Mutations in an antibody Fv directed at a CBS domain-containing protein

The surface covered by the binder ran from a patch of strands and loops, bearing leucine, tyrosine, arginine and a nearby tryptophan, to a helical face that mixed hydrophobic and charged side chains. It belonged to a CBS domain-containing protein from Oxalobacteraceae, of which the sequence shown may be a single domain. All structures and binding outcomes described here were computed, and none was measured in an assay.

Target sequence: MNLATDACLAPIASLMQPLASSVTLDQTIQEVEALLAQRHVSAAPVRSTGGSLLGIITSGDLLRFHASGKDAAQVKVWEICHYRPLEVAPDVSIKEVAALMADRGIHHAVVAQDGKVEGIVSSLDFVRLVAKA

Starting design: VH: DVQLQESGPSLVKPSQTLSLTCSVTGDSVTDDYWSWIRKFPGNRLEYMGYVVYPSGKFYNPSLKSRISITRDTSKNQYYLDLNSVTTEDTATYYCANENKDYWGQGTLVTVSA VL: DIVLTQSPATLSVTPGNSVSLSCRASQSVYRRLHWYQQKSHESPRLLIKYANQLVSGIPSRFRGRGRGTRFRLSINSVETEDFGMYFCQQNYTQHLTFGGGTKLEIK

The two are predicted to dock like this:
Amino acid sequence: MNLATDACLAPIASLMQPLASSVTLDQTIQEVEALLAQRHVSAAPVRSTGGSLLGIITSGDLLRFHASGKDAAQVKVWEICHYRPLEVAPDVSIKEVAALMADRGIHHAVVAQDGKVEGIVSSLDFVRLVAKA
Amino acid sequence: DVQLQESGPSLVKPSQTLSLTCSVTGDSVTDDYWSWIRKFPGNRLEYMGYVVYPSGKFYNPSLKSRISITRDTSKNQYYLDLNSVTTEDTATYYCANENKDYWGQGTLVTVSA
Amino acid sequence: DIVLTQSPATLSVTPGNSVSLSCRASQSVYRRLHWYQQKSHESPRLLIKYANQLVSGIPSRFRGRGRGTRFRLSINSVETEDFGMYFCQQNYTQHLTFGGGTKLEIK
Repeated sequence: MNLATDACLAPIASLMQPLASSVTLDQTIQEVEALLAQRHVSAAPVRSTGGSLLGIITSGDLLRFHASGKDAAQVKVWEICHYRPLEVAPDVSIKEVAALMADRGIHHAVVAQDGKVEGIVSSLDFVRLVAKA
Repeated sequence: DVQLQESGPSLVKPSQTLSLTCSVTGDSVTDDYWSWIRKFPGNRLEYMGYVVYPSGKFYNPSLKSRISITRDTSKNQYYLDLNSVTTEDTATYYCANENKDYWGQGTLVTVSA
Repeated sequence: DIVLTQSPATLSVTPGNSVSLSCRASQSVYRRLHWYQQKSHESPRLLIKYANQLVSGIPSRFRGRGRGTRFRLSINSVETEDFGMYFCQQNYTQHLTFGGGTKLEIK
């Protein structure tokens, strides 16, 4: 069976985790850790107060942060997040998004349309797709 | 209604610093990305860089040692400083938020002795 | 750096005829290729985003297509207000780059 031919032609919206919780630039790393743990997710989009998508913060960012030894209650999202995250439209195929993420060496992409974040896709979502095949 | 307006000198001497101001109305410089883009004689466009509040930034690698983009949130302005200019820096300079397709009208800066 | 090569450099057309402008990228930018128009003494204006998405308020005679490294902008039945410069632009990387432009002029 050729997984890339069958399953990967569907829209990324069918694979993504919908309606991602977001964080703001002024939230502390402690608050972000709590959110990611509570929601069982490995990333959150970062939005401005005006609603613009600015960045993404991931569990990998938190790992690097804790290696620094700094206090999570005193450090803000704007200090460690990744700006200008990869965005894809919901109707882009799973195959194309996988190629994008592999080419960029990233584990998360934001799914958005017309400035509205609709979800996040992670490398694990592709693993789950393969497991179902 | 969002408006961007460039201001600064129209003539700069070689080796000096080119300094421009972008004044933003109708949106906040603490919201989204804010960029500088220039258009050379002959219509070639060059992306120079962006800032995002409070300290996110990107500079074009070809300009990295000479460029600084900063902002003043109390004035709702952001700035371009380009050091050690030459006649090859003669261009029309635009401030922009290309994500929202906001552009200033552009300001021509001529670098000549 | 991702180099965008536009052709032709100049395209002369009689109003009412259709044209097609080319943009080639030095590496895949997937669908992250956008088209701008710039008329004399004006700022650039976005026409097409993400290769084929027409921006609100842009006439439907403009159409974008392509993905990867090869992209085209078509103008069906060119009107007199369409003359000017056209640029492709990629935002696949943080170092945004523009094509060299195509001048659309009256024949």

Residues are numbered sequentially along each chain, not by an antibody numbering scheme. At the start, the heavy chain lay over target S48, S52, L54, W78, Y83 and R84, while the light chain met target E87 and the helical stretch from E96 to R104. Each round was built on, and compared with, the current lead, meaning the best design up to that point.

Round 1 introduced light-chain Y30V, and the variant's affinity was estimated to be far lower than that of the current lead. This CDR-L1 tyrosine had rested against target A99 and L100. With valine, no reliable bound arrangement emerged. Valine is hydrophobic but short, and probably could not cover the helix surface as the ring had.

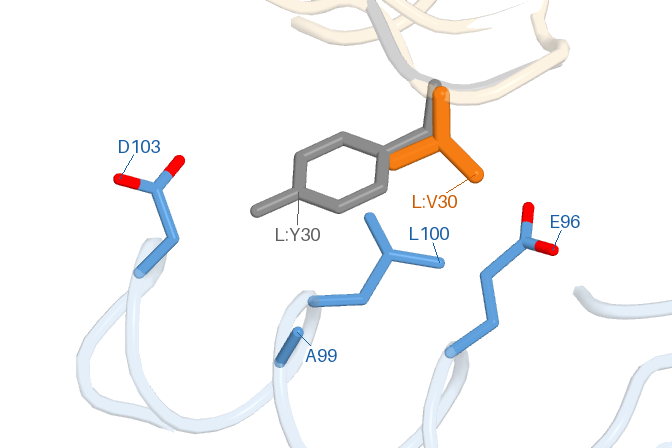
Light-chain Y30V overlaid on the earlier pose, with the old side chain in gray, the new one in orange, and target E96, A99, L100 and D103 in blue. Dashes in these pictures mark polar contacts in a single prediction; some don't hold up in repeat predictions, and the text doesn't count them.

Round 2 assessed light-chain R31K, whose predicted binding was much weaker than that of the current lead. The CDR-L1 arginine had lain against target E96 and formed a salt bridge with it, whereas the lysine variant could not be placed with any certainty. Since the charge was kept, the site may have depended on arginine's longer reach and its flat guanidinium group, which can engage both oxygens of a carboxylate.

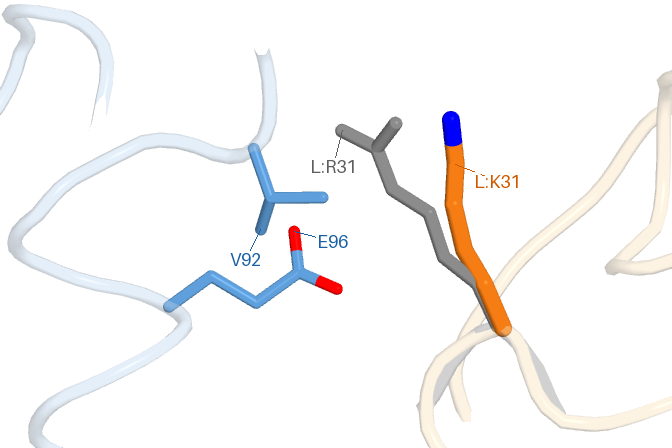
Light-chain R31K overlaid on the earlier pose, near target V92 and E96.

In round 3, the predicted effect of heavy-chain K100S was to leave binding about the same. The CDR-H3 lysine had only grazed target S52, and serine made no lasting contact. Heavy-chain Y47 and light-chain Q94 gained hydrogen bonds to target R84, while heavy-chain D31 and D32 lost their hold on target S52, and D31 traded its hydrogen bond to target S48 for packing. These changes may have offset one another, and the mutation was not kept.

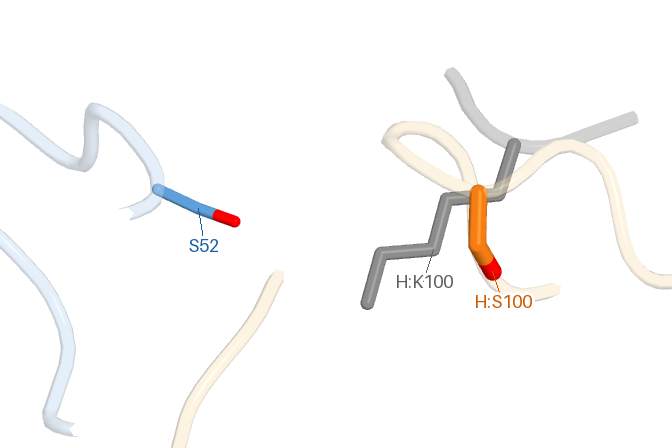
Heavy-chain K100S beside target S52.

With light-chain Y92Q in round 4, computed binding worsened sharply. This CDR-L3 tyrosine had lain across target L100 and R104, hydrogen-bonded to target D103, and bonded to R104 through its backbone. The glutamine variant yielded no dependable complex. Glutamine can form hydrogen bonds, but it lacks the broad aromatic face that presumably suited the leucine and arginine side chains.

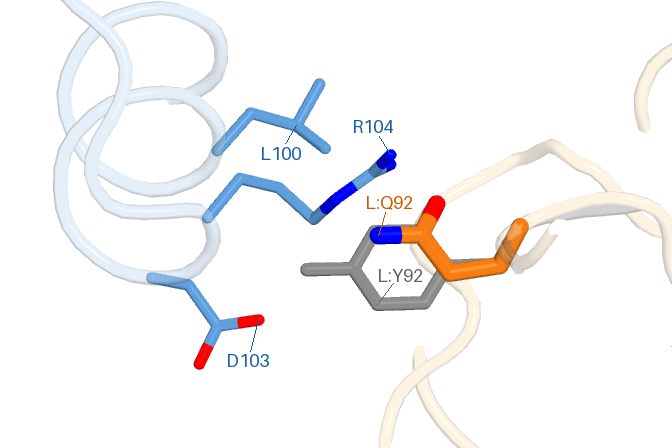
Light-chain Y92Q overlaid on the earlier pose, with target L100, D103 and R104.

In the heavy-chain Y33F variant of round 5, the modelled interaction was strengthened. The CDR-H1 tyrosine had nestled against target L54, Y83 and R84 and hydrogen-bonded to the backbones of L54 and R84. Phenylalanine gave up those bonds but kept the packing. A buried hydroxyl must shed its water, and its bonds here may not have repaid that cost. Y33F was carried forward in the new lead.

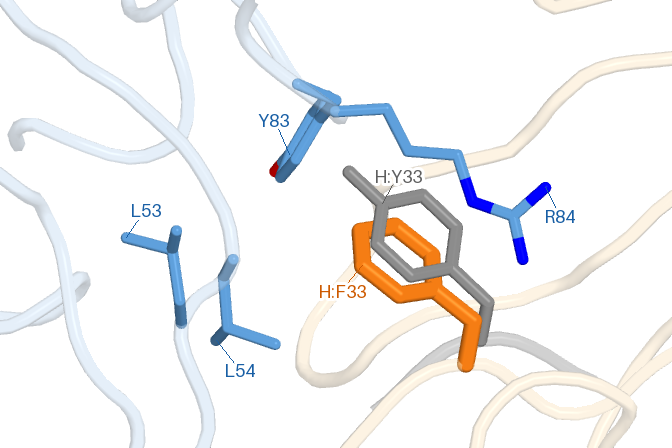
Heavy-chain Y33F among target L53, L54, Y83 and R84.

In round 6, predicted binding by the heavy-chain N99D variant trailed far behind that of the current lead. The CDR-H3 asparagine had been at the fringe of target R84, and aspartate formed a salt bridge with it, while heavy-chain D32 lost contact with target S52. These contacts did not explain so large a decline, but they showed that a new salt bridge was no guarantee of a better design. The mutation was set aside.

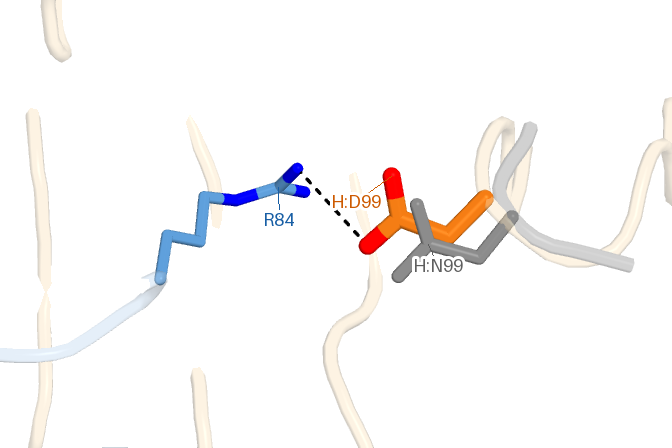
Heavy-chain N99D beside target R84.

Round 7 combined heavy-chain V29I with light-chain Y92L, and the estimated affinity was far below that of the current lead. Heavy-chain position 29, in CDR-H1, had no persistent target contact with either side chain. The light-chain leucine still touched target R104 but lost the tyrosine's hydrogen bonds and its contact with target L100. The binder shifted, and light-chain Y30 and R31 lost their packing against target A99 and E96, respectively. Loss of the tyrosine was the likelier cause, although the two mutations were not separated.

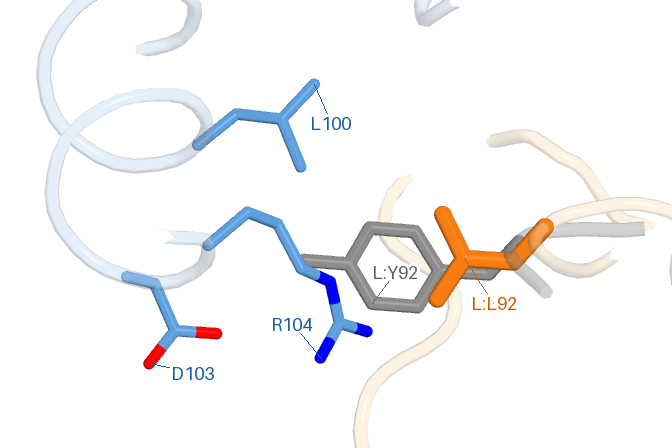
Light-chain Y92L with target L100, D103 and R104.

Round 8 examined heavy-chain S35Y, for which computed binding was much weaker than that of the current lead. The small serine at the end of CDR-H1 had only brushed target R84, and with tyrosine no credible bound pose was found. This position typically lies close to where the two variable domains meet, so a large ring may have crowded its neighbours.

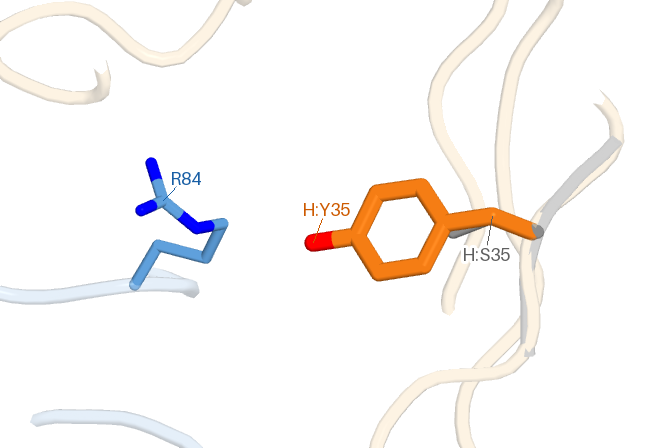
Heavy-chain S35Y near target R84.

Round 9 returned to light-chain Y92Q, now alongside heavy-chain F33, and binding was again predicted to become much weaker. The binder moved, and glutamine kept none of the tyrosine's contacts with target L100, D103 and R104. Light-chain Y30 also left target A99, and light-chain R31 lost both its packing and its salt bridge with target E96. This suggested that the tyrosine helped to seat the neighbouring CDR-L1 loop on the helix.

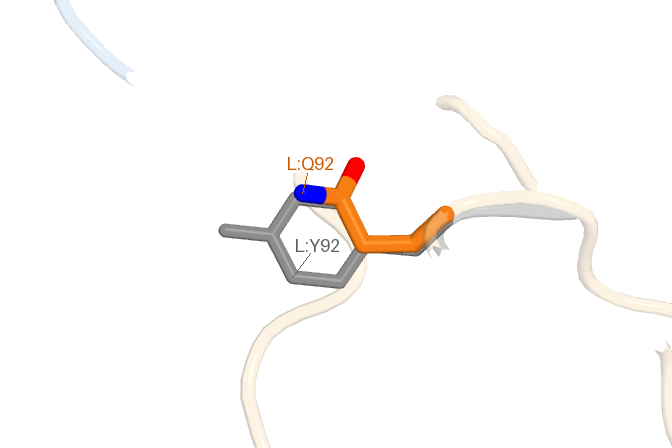
Light-chain Y92Q, with the old binder overlaid on the new pose and no target residue close enough to be drawn.

With light-chain R32E in round 10, predicted binding worsened greatly. The CDR-L1 arginine had hydrogen-bonded to the backbone of target E87, whereas glutamate, in a shifted pose, merely skimmed target H82. Heavy-chain D31 and D32 gained packing against target S48 and L54, but contacts were lost between heavy-chain Y50 and target R84, light-chain Y30 and target A99, and light-chain R31 and target E96. Glutamate cannot donate a hydrogen bond to a backbone carbonyl, and it may also have been repelled by this acidic part of the target.

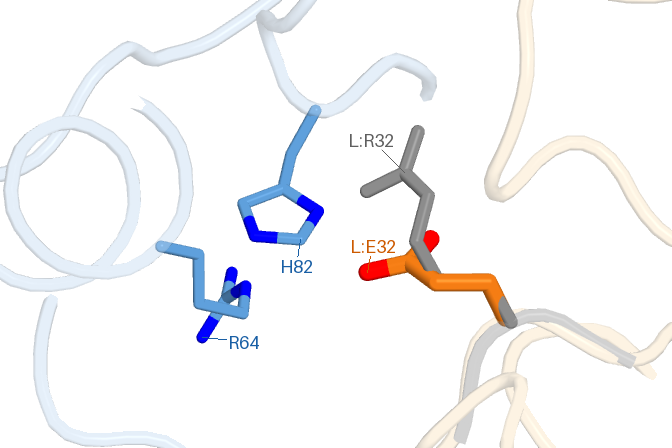
Light-chain R32E, with the old binder overlaid on the new pose, near target R64 and H82.

In the heavy-chain S35Q variant of round 11, the modelled interaction was weakened. Like serine, glutamine made only marginal contact with target R84. Heavy-chain D31 exchanged its hydrogen bond to target S48 for packing there and hydrogen bonds to target T49, and heavy-chain D32 parted from target S52. The contacts offered no clear cause, but the milder decline than with tyrosine was consistent with limited room at this position.

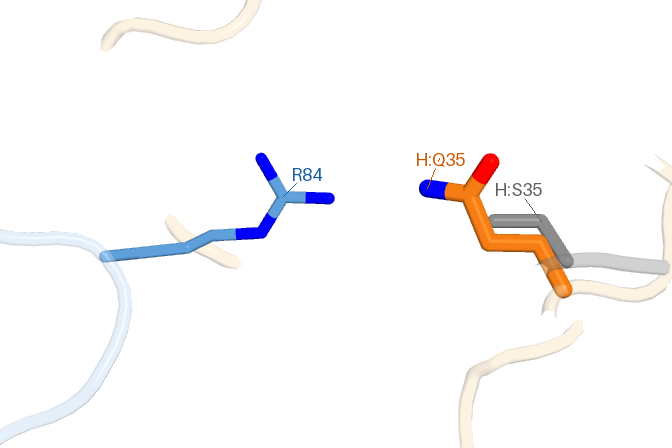
Heavy-chain S35Q near target R84.

In round 12, computed binding by the variant carrying heavy-chain D32R and light-chain Y30Q fell far short of that of the current lead. The CDR-H1 aspartate had rested against target S52, and the tyrosine had covered target A99 and L100 and hydrogen-bonded to the A99 backbone. The double mutant gave no trustworthy pose. Removal of the ring echoed round 1, but the heavy-chain charge reversal could also have contributed.

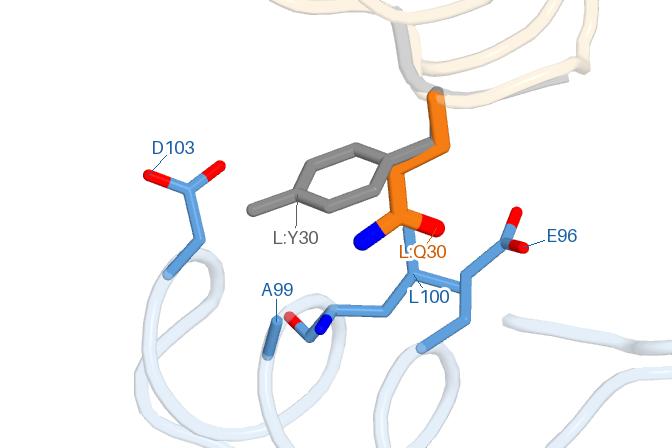
Light-chain Y30Q overlaid on the earlier pose, with target E96, A99, L100 and D103.

Round 13 introduced light-chain L96Y, and affinity was estimated to be close to that of the current lead. The CDR-L3 leucine had scarcely reached target R84, while tyrosine both leaned against it and hydrogen-bonded to it. An aromatic ring is a natural partner for arginine, yet the added contacts brought no evident benefit, and leucine was retained.

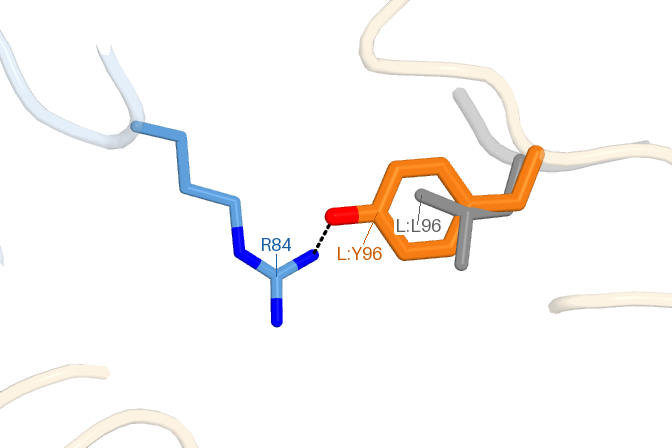
Light-chain L96Y beside target R84.

Round 14 assessed heavy-chain P54K, whose predicted binding was stronger than that of the current lead. The CDR-H2 proline had touched target L25 and W78, and lysine kept only the W78 contact. Heavy-chain D31 and D32 rearranged as in round 11, where the outcome had been the opposite, so that change alone was an unlikely explanation. Lysine's long side chain may have suited the tryptophan ring, or removing proline may have relaxed the loop. P54K joined heavy-chain Y33F in the lead.

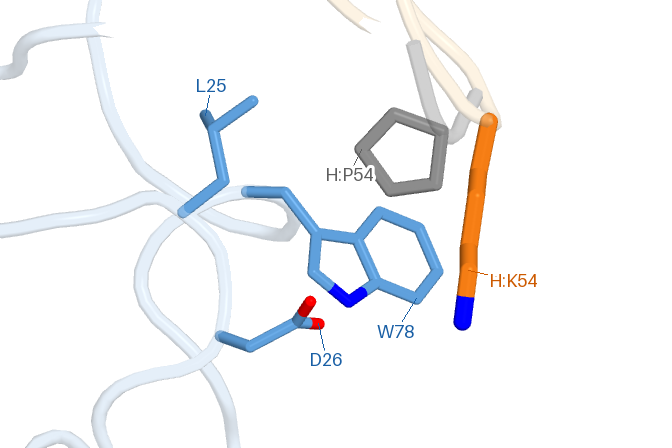
Heavy-chain P54K with target L25, D26 and W78.

Round 15 paired heavy-chain N99D with light-chain R32Y, and binding was predicted to become stronger. Aspartate again turned a marginal contact with target R84 into a salt bridge. Tyrosine preserved the arginine's hydrogen bond to the target E87 backbone and added packing against target L86 and L100, while light-chain R31 gained contact with target V92. Because N99D had fared poorly alone, the new hydrophobic contact was a plausible source of the gain. However, R32Y was never tried singly and the lead had changed since round 6, so neither mutation could be credited alone. Both were kept.

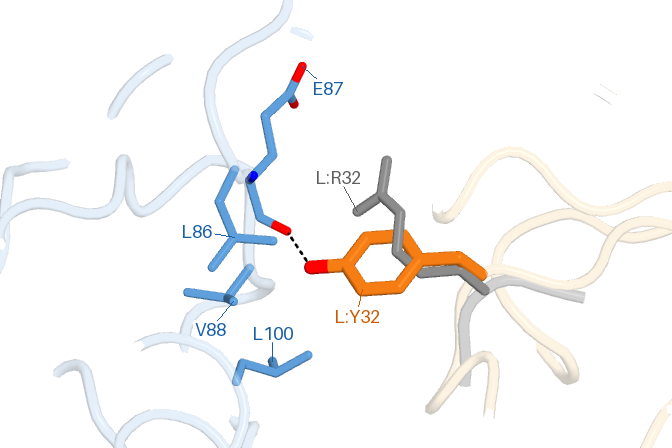
Light-chain R32Y with target L86, E87, V88 and L100.

The best design overall carried heavy-chain Y33F, P54K and N99D together with light-chain R32Y. It was predicted to bind far better than the starting design, with a well-defined modelled interface.

Final design: VH: DVQLQESGPSLVKPSQTLSLTCSVTGDSVTDDFWSWIRKFPGNRLEYMGYVVYKSGKFYNPSLKSRISITRDTSKNQYYLDLNSVTTEDTATYYCANEDKDYWGQGTLVTVSA VL: DIVLTQSPATLSVTPGNSVSLSCRASQSVYRYLHWYQQKSHESPRLLIKYANQLVSGIPSRFRGRGRGTRFRLSINSVETEDFGMYFCQQNYTQHLTFGGGTKLEIK

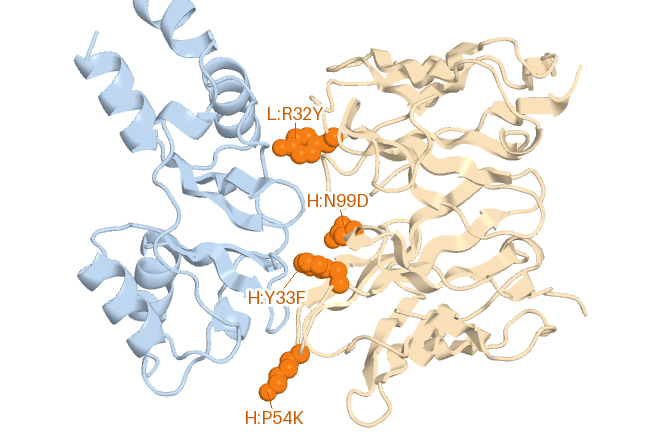
The final complex, with the target in pale blue, the binder in pale orange, and side chains that differ from the start as orange spheres.

On the helical side of this target, the predictions favored tyrosines at light-chain positions 30 and 92, covering target A99, L100, D103 and R104, and arginine at light-chain position 31 facing target E96, supported by the framework residue light-chain R67. At light-chain position 32 they were consistent with a need for a hydrogen-bond donor to the target E87 backbone, and the best design used a tyrosine that also reached target L86 and L100.

On the other side, the predictions favored phenylalanine at heavy-chain position 33 against target L54, Y83 and R84, lysine at heavy-chain position 54 beside target W78, and a small residue at heavy-chain position 35. Target R84 was held by heavy-chain Y50, E98 and D99, although D99 appeared in an improved design only alongside heavy-chain K54 and light-chain Y32. The predictions argued against replacing light-chain Y30 or Y92 with non-aromatic residues, substituting lysine for light-chain R31, placing an acid at light-chain position 32, enlarging heavy-chain S35, or assuming that extra contacts with target R84 would suffice to improve binding.